Engineer: The binder covers a patch of strands on its target, along with nearby loops and one face of a helix. The target is a BrnT family toxin from Verrucomicrobiota, and the binder is a helical minibinder of 77 residues.

Target sequence: MEFDWINSPAGLGDLTPREVEETFEDPFSIRLLPELDDSSDARYFILGRAVSGKLLFTVFWTDGKRYRIIQSRVMTEAEAGFYERKNAELNN

Starting binder: ERERRERERRERERLVRELMREFERRVRERGVSDEEADRLFVEMAEEFAAALSEEDDDDFPEKLYSVFSRLLRALGR

Folding the sequences together gives this model.
């Protein structure tokens, strides 16, 4: 997984690139990635937890190997609730 | 009950995935800039995430289609 930060991380606000990258390693992340074929690239979002415990909503582009972050922010209360409910179901 | 909740969740997520893929295809067809495409996708993703986050959501498909149609109009001008 390769992240491309060349085009200014203006959409991060007070977040750091490392925090955003950490959410992609979250095994409980909610990411709605399609099955990719030989010509596919697309934009998606992920709900994931950073190592610090921050819950982030991130919009990104990927071709399956490289990742370009478009925008990232702390989850809303509703988004965090959804993330936690899904996580609770997986642990029962 | 648990199986029903999981099935509903999978169906909702599938619809989100399908509409995001379709919108990407429409963006590619129109040839808009990456900056405009990024902006539209941020708006769509925020609306779709909000819809997924609601617990009592009898109008979930309608919400997604409404967002999708609105953004398609913005794309088509």

How do they fit together?

Analyst: Two binder helices lie across a hydrophobic patch that includes the target's Leu32, Phe45 and Phe57, with salt bridges around it. All structures and effects on binding here are computed, not measured. Each variant is compared with the parent, the best design so far, and every swap is in the binder.

Engineer: What does Met20→Ile + Arg28→Lys do?

Analyst: Predicted affinity stays about the same. In the first helix, isoleucine rests on the target's Tyr44 and Phe45 as methionine does. Lysine retains arginine's salt bridge and backbone hydrogen bond to the target's Asp41. Both swaps conserve the chemistry, and the parent stays.

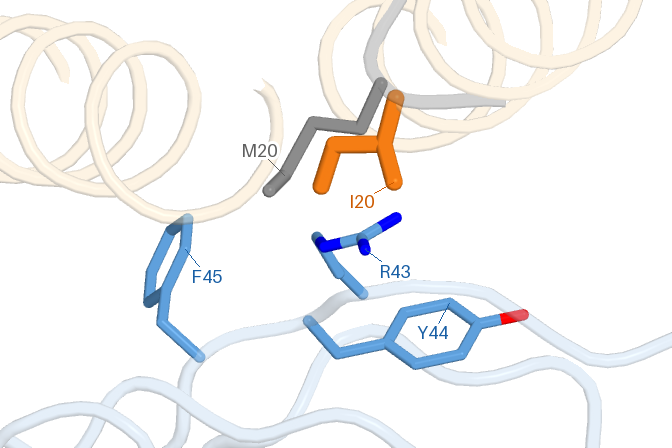
Met20→Ile, with the old side chain in gray, the new one in orange and the target's Arg43, Tyr44 and Phe45 in blue. In every panel, a dashed line is a polar contact in that particular model; some don't hold up in repeat predictions, and the text doesn't count them.

Engineer: And Glu1→Ser?

Analyst: This swap is expected to enhance affinity, so the variant becomes the parent. Neither residue at the binder's tip touches the target steadily. Elsewhere, the binder's Arg21 settles against the target's Pro34, and its Ala45 against Phe57, but the contacts don't show how the swap brings that about.

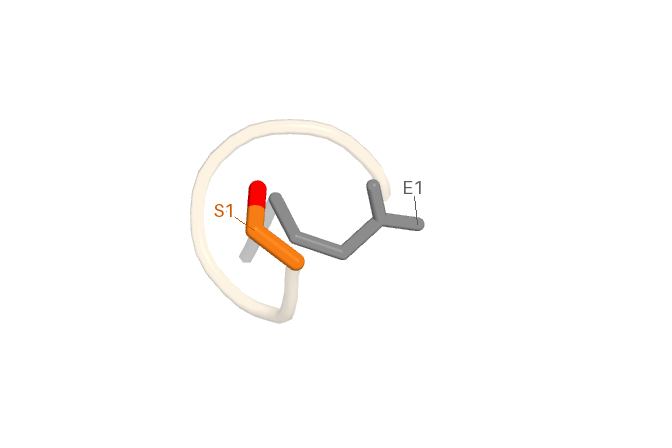
Glu1→Ser, with no target residue near enough to draw.

Engineer: How about Asp38→Met + Phe41→Tyr, in the second helix?

Analyst: The pair is expected to reduce affinity sharply. In the parent, the binder's Asp38 forms salt bridges with the target's Arg43 and Arg68 and touches Ile70, while Phe41 lies against Arg43. The variant cannot be placed reliably on the target, so its contacts are unknown. Losing the negative charge is a plausible cause, though the swaps aren't separated.

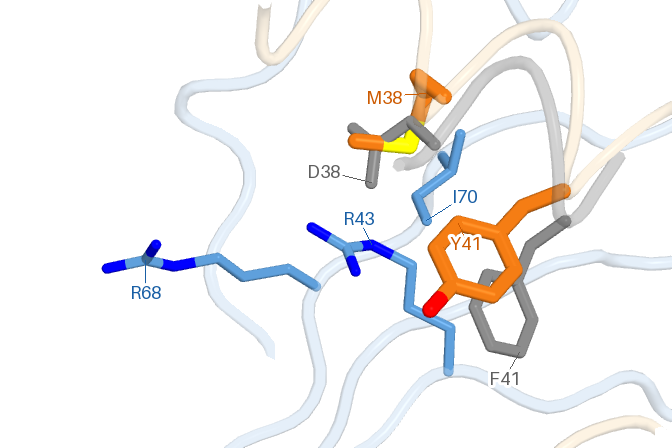
Asp38→Met + Phe41→Tyr, with the target's Arg43, Arg68 and Ile70.

Engineer: What happens with Ser53→Ala?

Analyst: It is expected to leave affinity about where it is. At the end of the second helix, both residues touch the target's Ala78 and make a backbone hydrogen bond to Arg85. The serine hydroxyl seems dispensable, but with no gain, serine stays.

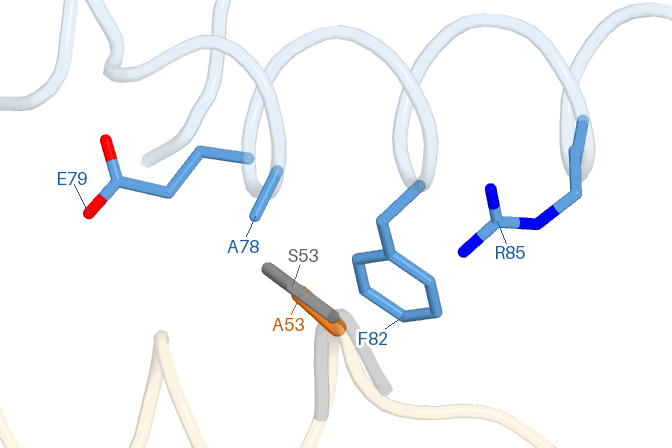
Ser53→Ala beside the target's Ala78, Glu79, Phe82 and Arg85.

Engineer: And Met20→Asp?

Analyst: A large drop in affinity is expected. Methionine covers the target's Tyr44 and Phe45, whereas aspartate only grazes Ala42, Arg43 and Tyr44. The binder's Val16 also loses the target's Phe45. A short, charged side chain probably cannot cover this aromatic surface, and it is costly to pull out of water.

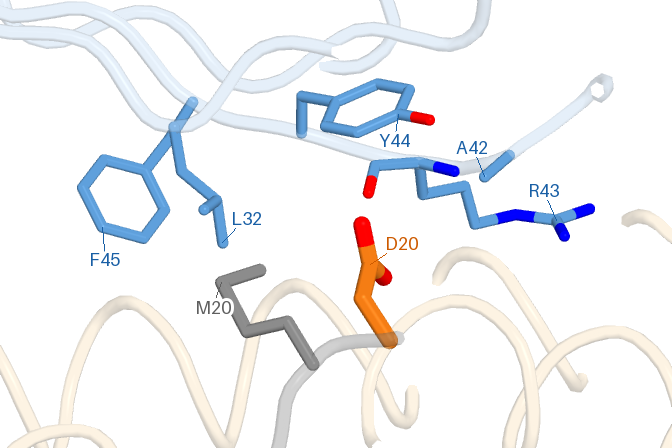
Met20→Asp with the target's Leu32, Ala42, Arg43, Tyr44 and Phe45.

Engineer: What about Val27→Leu + Ala37→Ile?

Analyst: Together they are expected to reduce affinity greatly. Position 27 has no stable target contact either way, while Ile37 presses on the target's Arg43, which alanine only brushes. The binder loses hydrogen bonds to the target's Asp41 and Gln71, along with Val16's contact with Phe45. Added bulk may shift the helices, though either swap could be responsible.

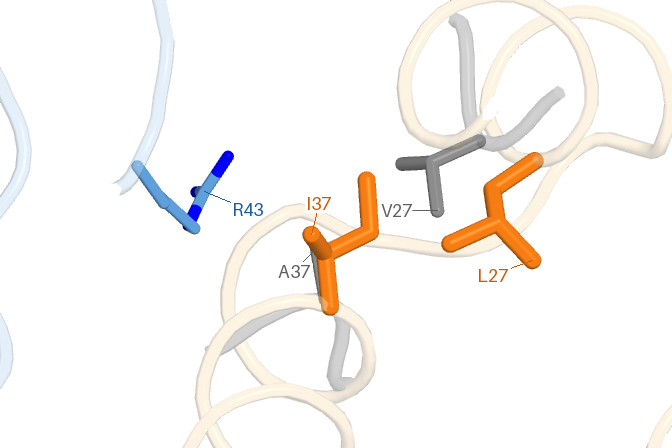
Val27→Leu + Ala37→Ile near the target's Arg43.

Engineer: How does Phe41→Glu + Ser53→Asn fare?

Analyst: Expected affinity falls steeply. The binder's Glu41 gains a salt bridge with the target's Arg43, and Asn53 meets Phe82 in place of Ala78 and Arg85. The pose shifts, and the first helix loses its salt bridges from Arg9 and Glu13 to the target's Glu89 and Lys86. A new charge pair evidently need not compensate for disruption elsewhere.

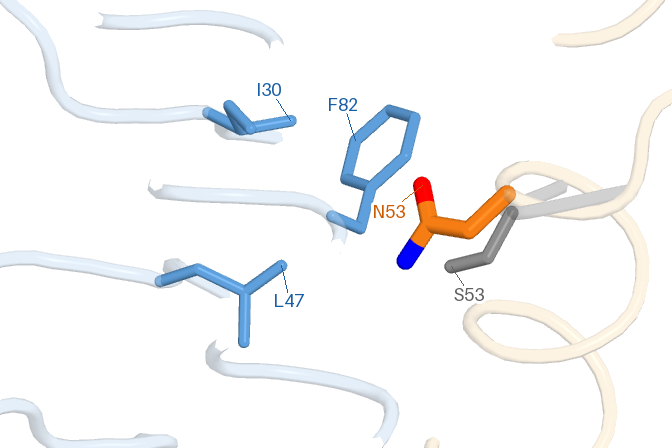
Ser53→Asn, with the old binder laid onto the new pose, near the target's Ile30, Leu47 and Phe82.

Engineer: What does Arg28→Tyr change?

Analyst: Little, as far as predicted affinity goes. Tyrosine gives up both the salt bridge and the hydrogen bond to the target's Asp41 and finds no lasting replacement. Those links to a loop apparently contribute little, perhaps because water competes for them. The parent keeps arginine.

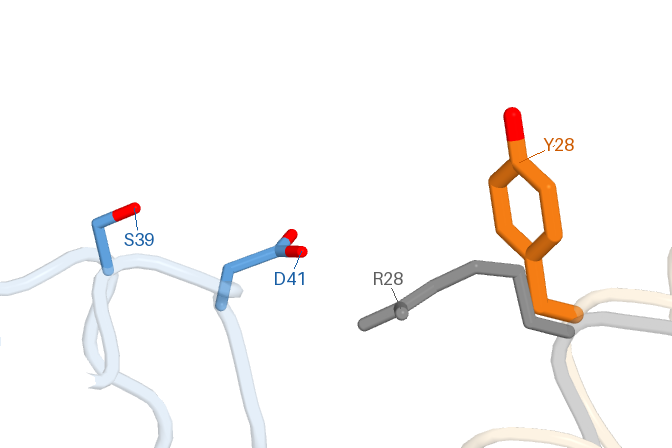
Arg28→Tyr near the target's Ser39 and Asp41.

Engineer: And Asp38→Tyr?

Analyst: This swap is expected to reduce affinity by a wide margin. Tyrosine lies against the target's Pro9, Arg43 and Ile70, but cannot replace aspartate's salt bridges to Arg43 and Arg68. The binder's Asp34 also loses its bridge to Arg43. This single swap suggests that a small acid suits the space by the two arginines much better than a bulky neutral ring.

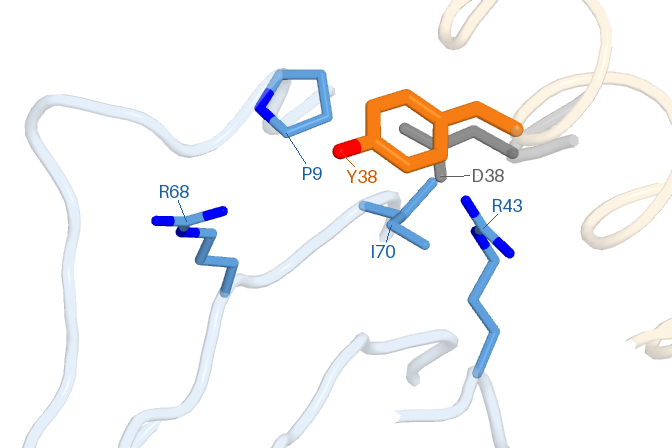
Asp38→Tyr with the target's Pro9, Arg43, Arg68 and Ile70.

Engineer: What about Pro61→Glu, in the third helix?

Analyst: It is expected to reduce affinity. Neither residue holds a target contact, yet the binder's Ser53 loses the target's Ala78 and Arg85, and its Arg21 loses Pro34. Proline restricts the backbone, so it may help position the nearby end of the second helix.

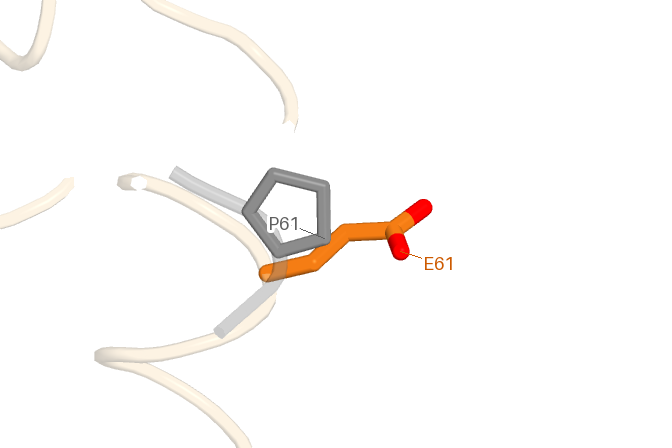
Pro61→Glu, with no target residue close enough to show.

Engineer: And Arg9→Gly + Asp34→Trp?

Analyst: No real change in affinity is expected. Glycine gives up arginine's packing on the target's Phe82 and Lys86 and its salt bridge to Glu89, but also removes a like charge near Lys86. Tryptophan drops aspartate's bridge to the target's Arg43 and merely skims Arg43 and Arg68. Neither bridge looks essential, and the parent stays.

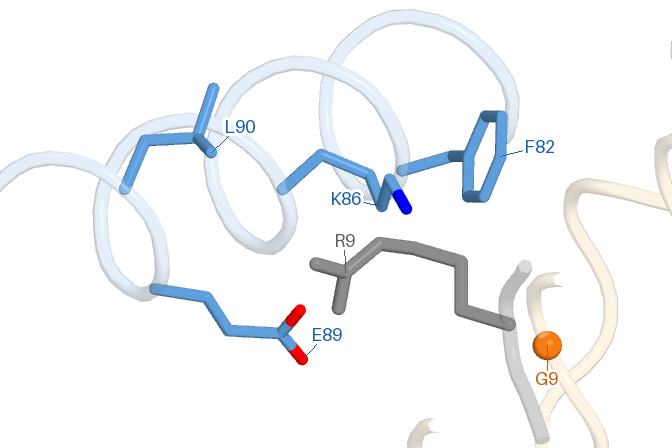
Arg9→Gly with the target's Phe82, Lys86, Glu89 and Leu90.

Engineer: What comes of Glu13→Leu + Asp34→Arg?

Analyst: The pair is expected to enhance affinity, and both swaps enter the new parent. Glu13 touches the target's Leu32 and pairs with Lys86, whereas leucine rests on Ile30. Arg34 trades the bridge to the target's Arg43 for packing against Arg68, despite their like charges. The binder's Arg21 also gains a salt bridge to the target's Asp38, and its Leu52 reaches Phe45. Better hydrophobic coverage may explain the gain, but neither swap can claim it alone.

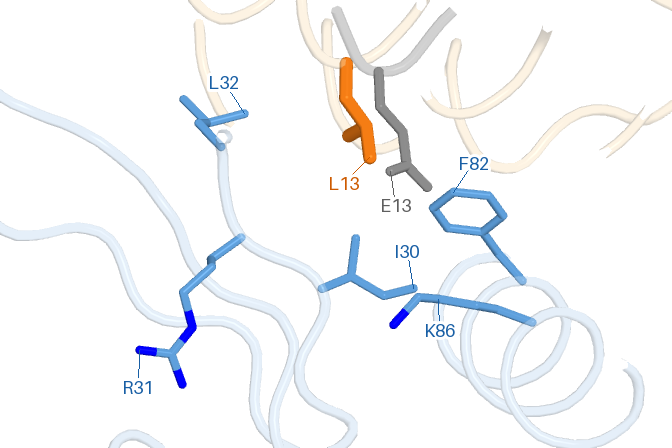
Glu13→Leu with the target's Ile30, Arg31, Leu32, Phe82 and Lys86.

Engineer: What does Ser53→Ala do in this parent?

Analyst: Again, predicted affinity hardly moves. Alanine preserves the contact with the target's Ala78 and the backbone hydrogen bond to Arg85. Either small residue appears to fit, and serine remains.

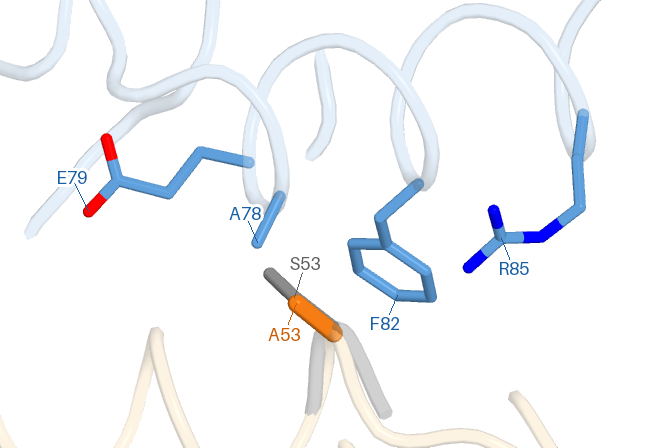
Ser53→Ala in the new parent, with the target's Ala78, Glu79, Phe82 and Arg85.

Engineer: And Met20→Leu + Glu24→Gly?

Analyst: Affinity is expected to hold roughly steady, so neither is kept. Leucine still covers the target's Tyr44 and Phe45, consistent with a need for a hydrophobic side chain. Glycine loses glutamate's packing, salt bridge and hydrogen bond at the target's Arg43, and only brushes Asp41 and Ala42. Glu24 therefore seems less important than its contacts suggest.

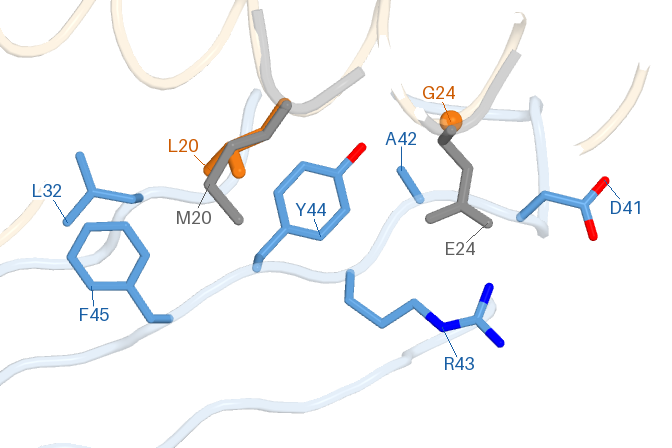
Met20→Leu + Glu24→Gly with the target's Leu32 and Asp41 through Phe45.

Engineer: How about Arg34→Lys + Glu55→Arg?

Analyst: The prediction is essentially unchanged affinity. Lysine lies against the target's Arg68 just as arginine does. In the binder's loop, Arg55 replaces a salt bridge to the target's Arg85 with a like-charge approach, which is apparently tolerated. The parent stands.

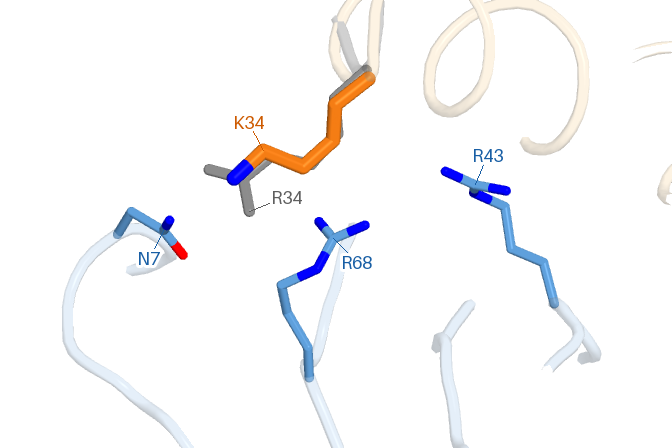
Arg34→Lys with the target's Asn7, Arg43 and Arg68.

Engineer: And Ala37→Asp + Phe41→Trp?

Analyst: These are expected to reduce affinity substantially. Asp37 gains a salt bridge to the target's Arg43, and tryptophan lies on that arginine as phenylalanine does. However, the binder's Val16 loses the target's Phe45, and Arg21 loses its hydrogen bond to Tyr44. Both new residues are larger, so crowding around Arg43 may displace the first helix.

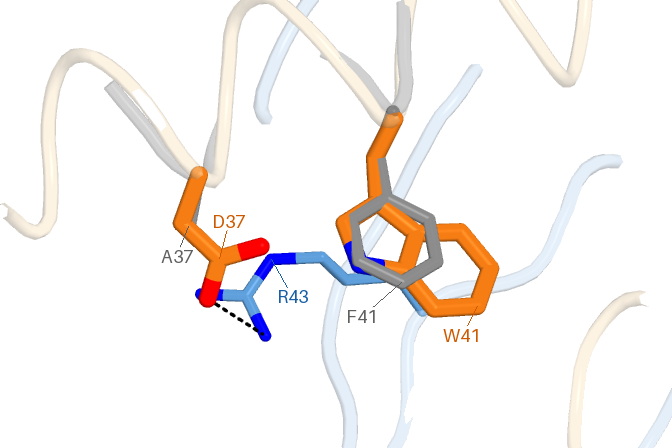
Ala37→Asp + Phe41→Trp beside the target's Arg43.

Engineer: What about Arg2→Phe + Arg17→Tyr?

Analyst: Expected affinity is similar to the parent's, and neither swap carries forward. Phe2 touches the target's Glu89 instead of hydrogen bonding to its backbone. Tyr17 keeps arginine's packing on the target's Leu32, Leu33, Pro34 and Tyr44, while its hydrogen bond moves from the backbone of Leu33 to that of Glu35. Covering this loop may matter more than charge.

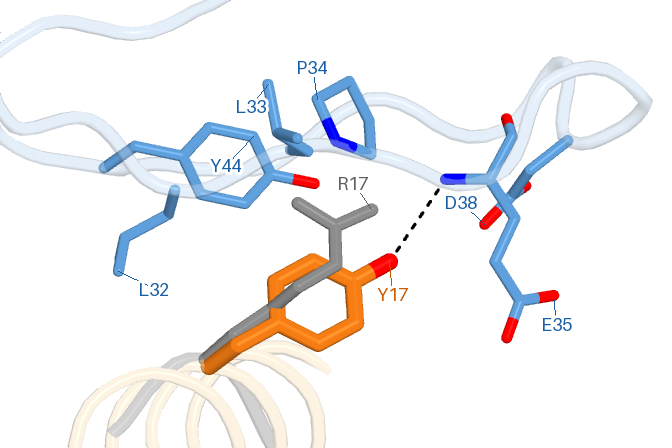
Arg17→Tyr with the target's Leu32 through Glu35, Asp38 and Tyr44.

Engineer: And Glu6→Leu + Phe41→Tyr?

Analyst: This variant is expected to reduce affinity. Leucine removes a like charge near the target's Glu89 and rests against it, which looks harmless. Tyrosine still lies on the target's Arg43, though the binder's Glu24 no longer packs there. The added hydroxyl is a suspect, since every variant altering the binder's Phe41 fares worse, but it never changes alone.

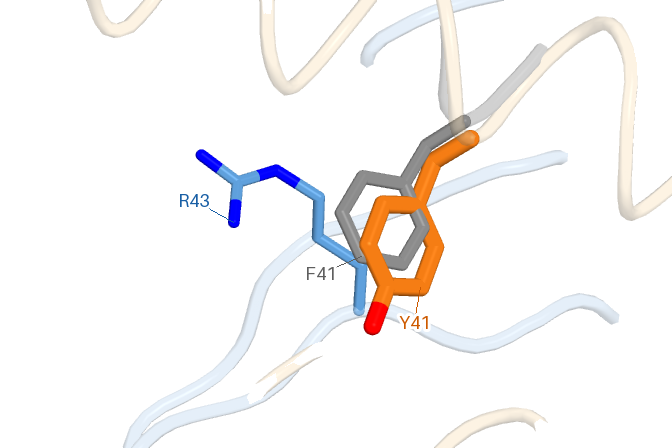
Phe41→Tyr against the target's Arg43.

Engineer: What does Glu62→Arg do?

Analyst: It is expected to make little difference to affinity. This third-helix position has no persistent target contact with either charge, and glutamate stays.

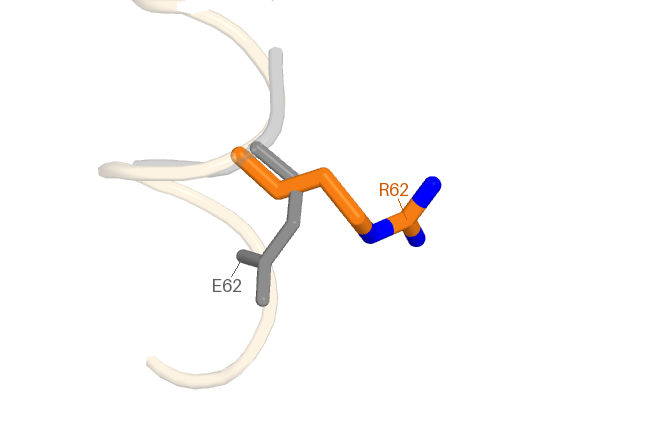
Glu62→Arg, with no target residue within drawing range.

Engineer: Which design comes out best overall?

Analyst: The one carrying Glu1→Ser + Glu13→Leu + Asp34→Arg. It is expected to enhance affinity greatly over the start, and its interface is predicted with confidence.

Final binder: SRERRERERRERLRLVRELMREFERRVRERGVSREEADRLFVEMAEEFAAALSEEDDDDFPEKLYSVFSRLLRALGR

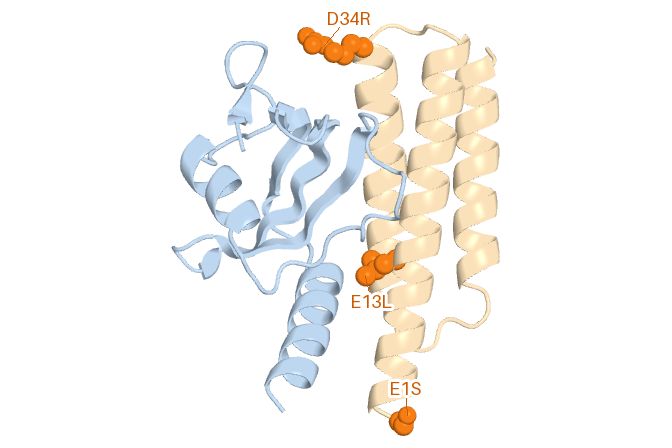
The final complex, with the target in pale blue, the binder in pale orange and the side chains that differ from the start as orange spheres.

Engineer: So what does this target want from a binder?

Analyst: The predictions favor a hydrophobic center beside one well-placed acid. Binder position 20 needs a nonpolar side chain, such as methionine, leucine or isoleucine, over the target's Tyr44 and Phe45. Position 38 favors aspartate, bridging the target's Arg43 and Arg68. The binder's Val16, Val42, Ala45, Ala49 and Leu52 complete the hydrophobic face, though none is varied here.

Evidence from paired swaps supports keeping the binder's Ala37 and Phe41, and using Leu13 together with Arg34. Position 17 accepts arginine or tyrosine, and position 53 serine or alanine. Away from the interface, Ser1 and Pro61 are favored. The salt bridges from binder positions 9, 24, 28 and 55 appear more negotiable.

The predictions argue against an acid at position 20, losing the acid at 38, and adding bulk around the target's Arg43, even when that brings a new salt bridge.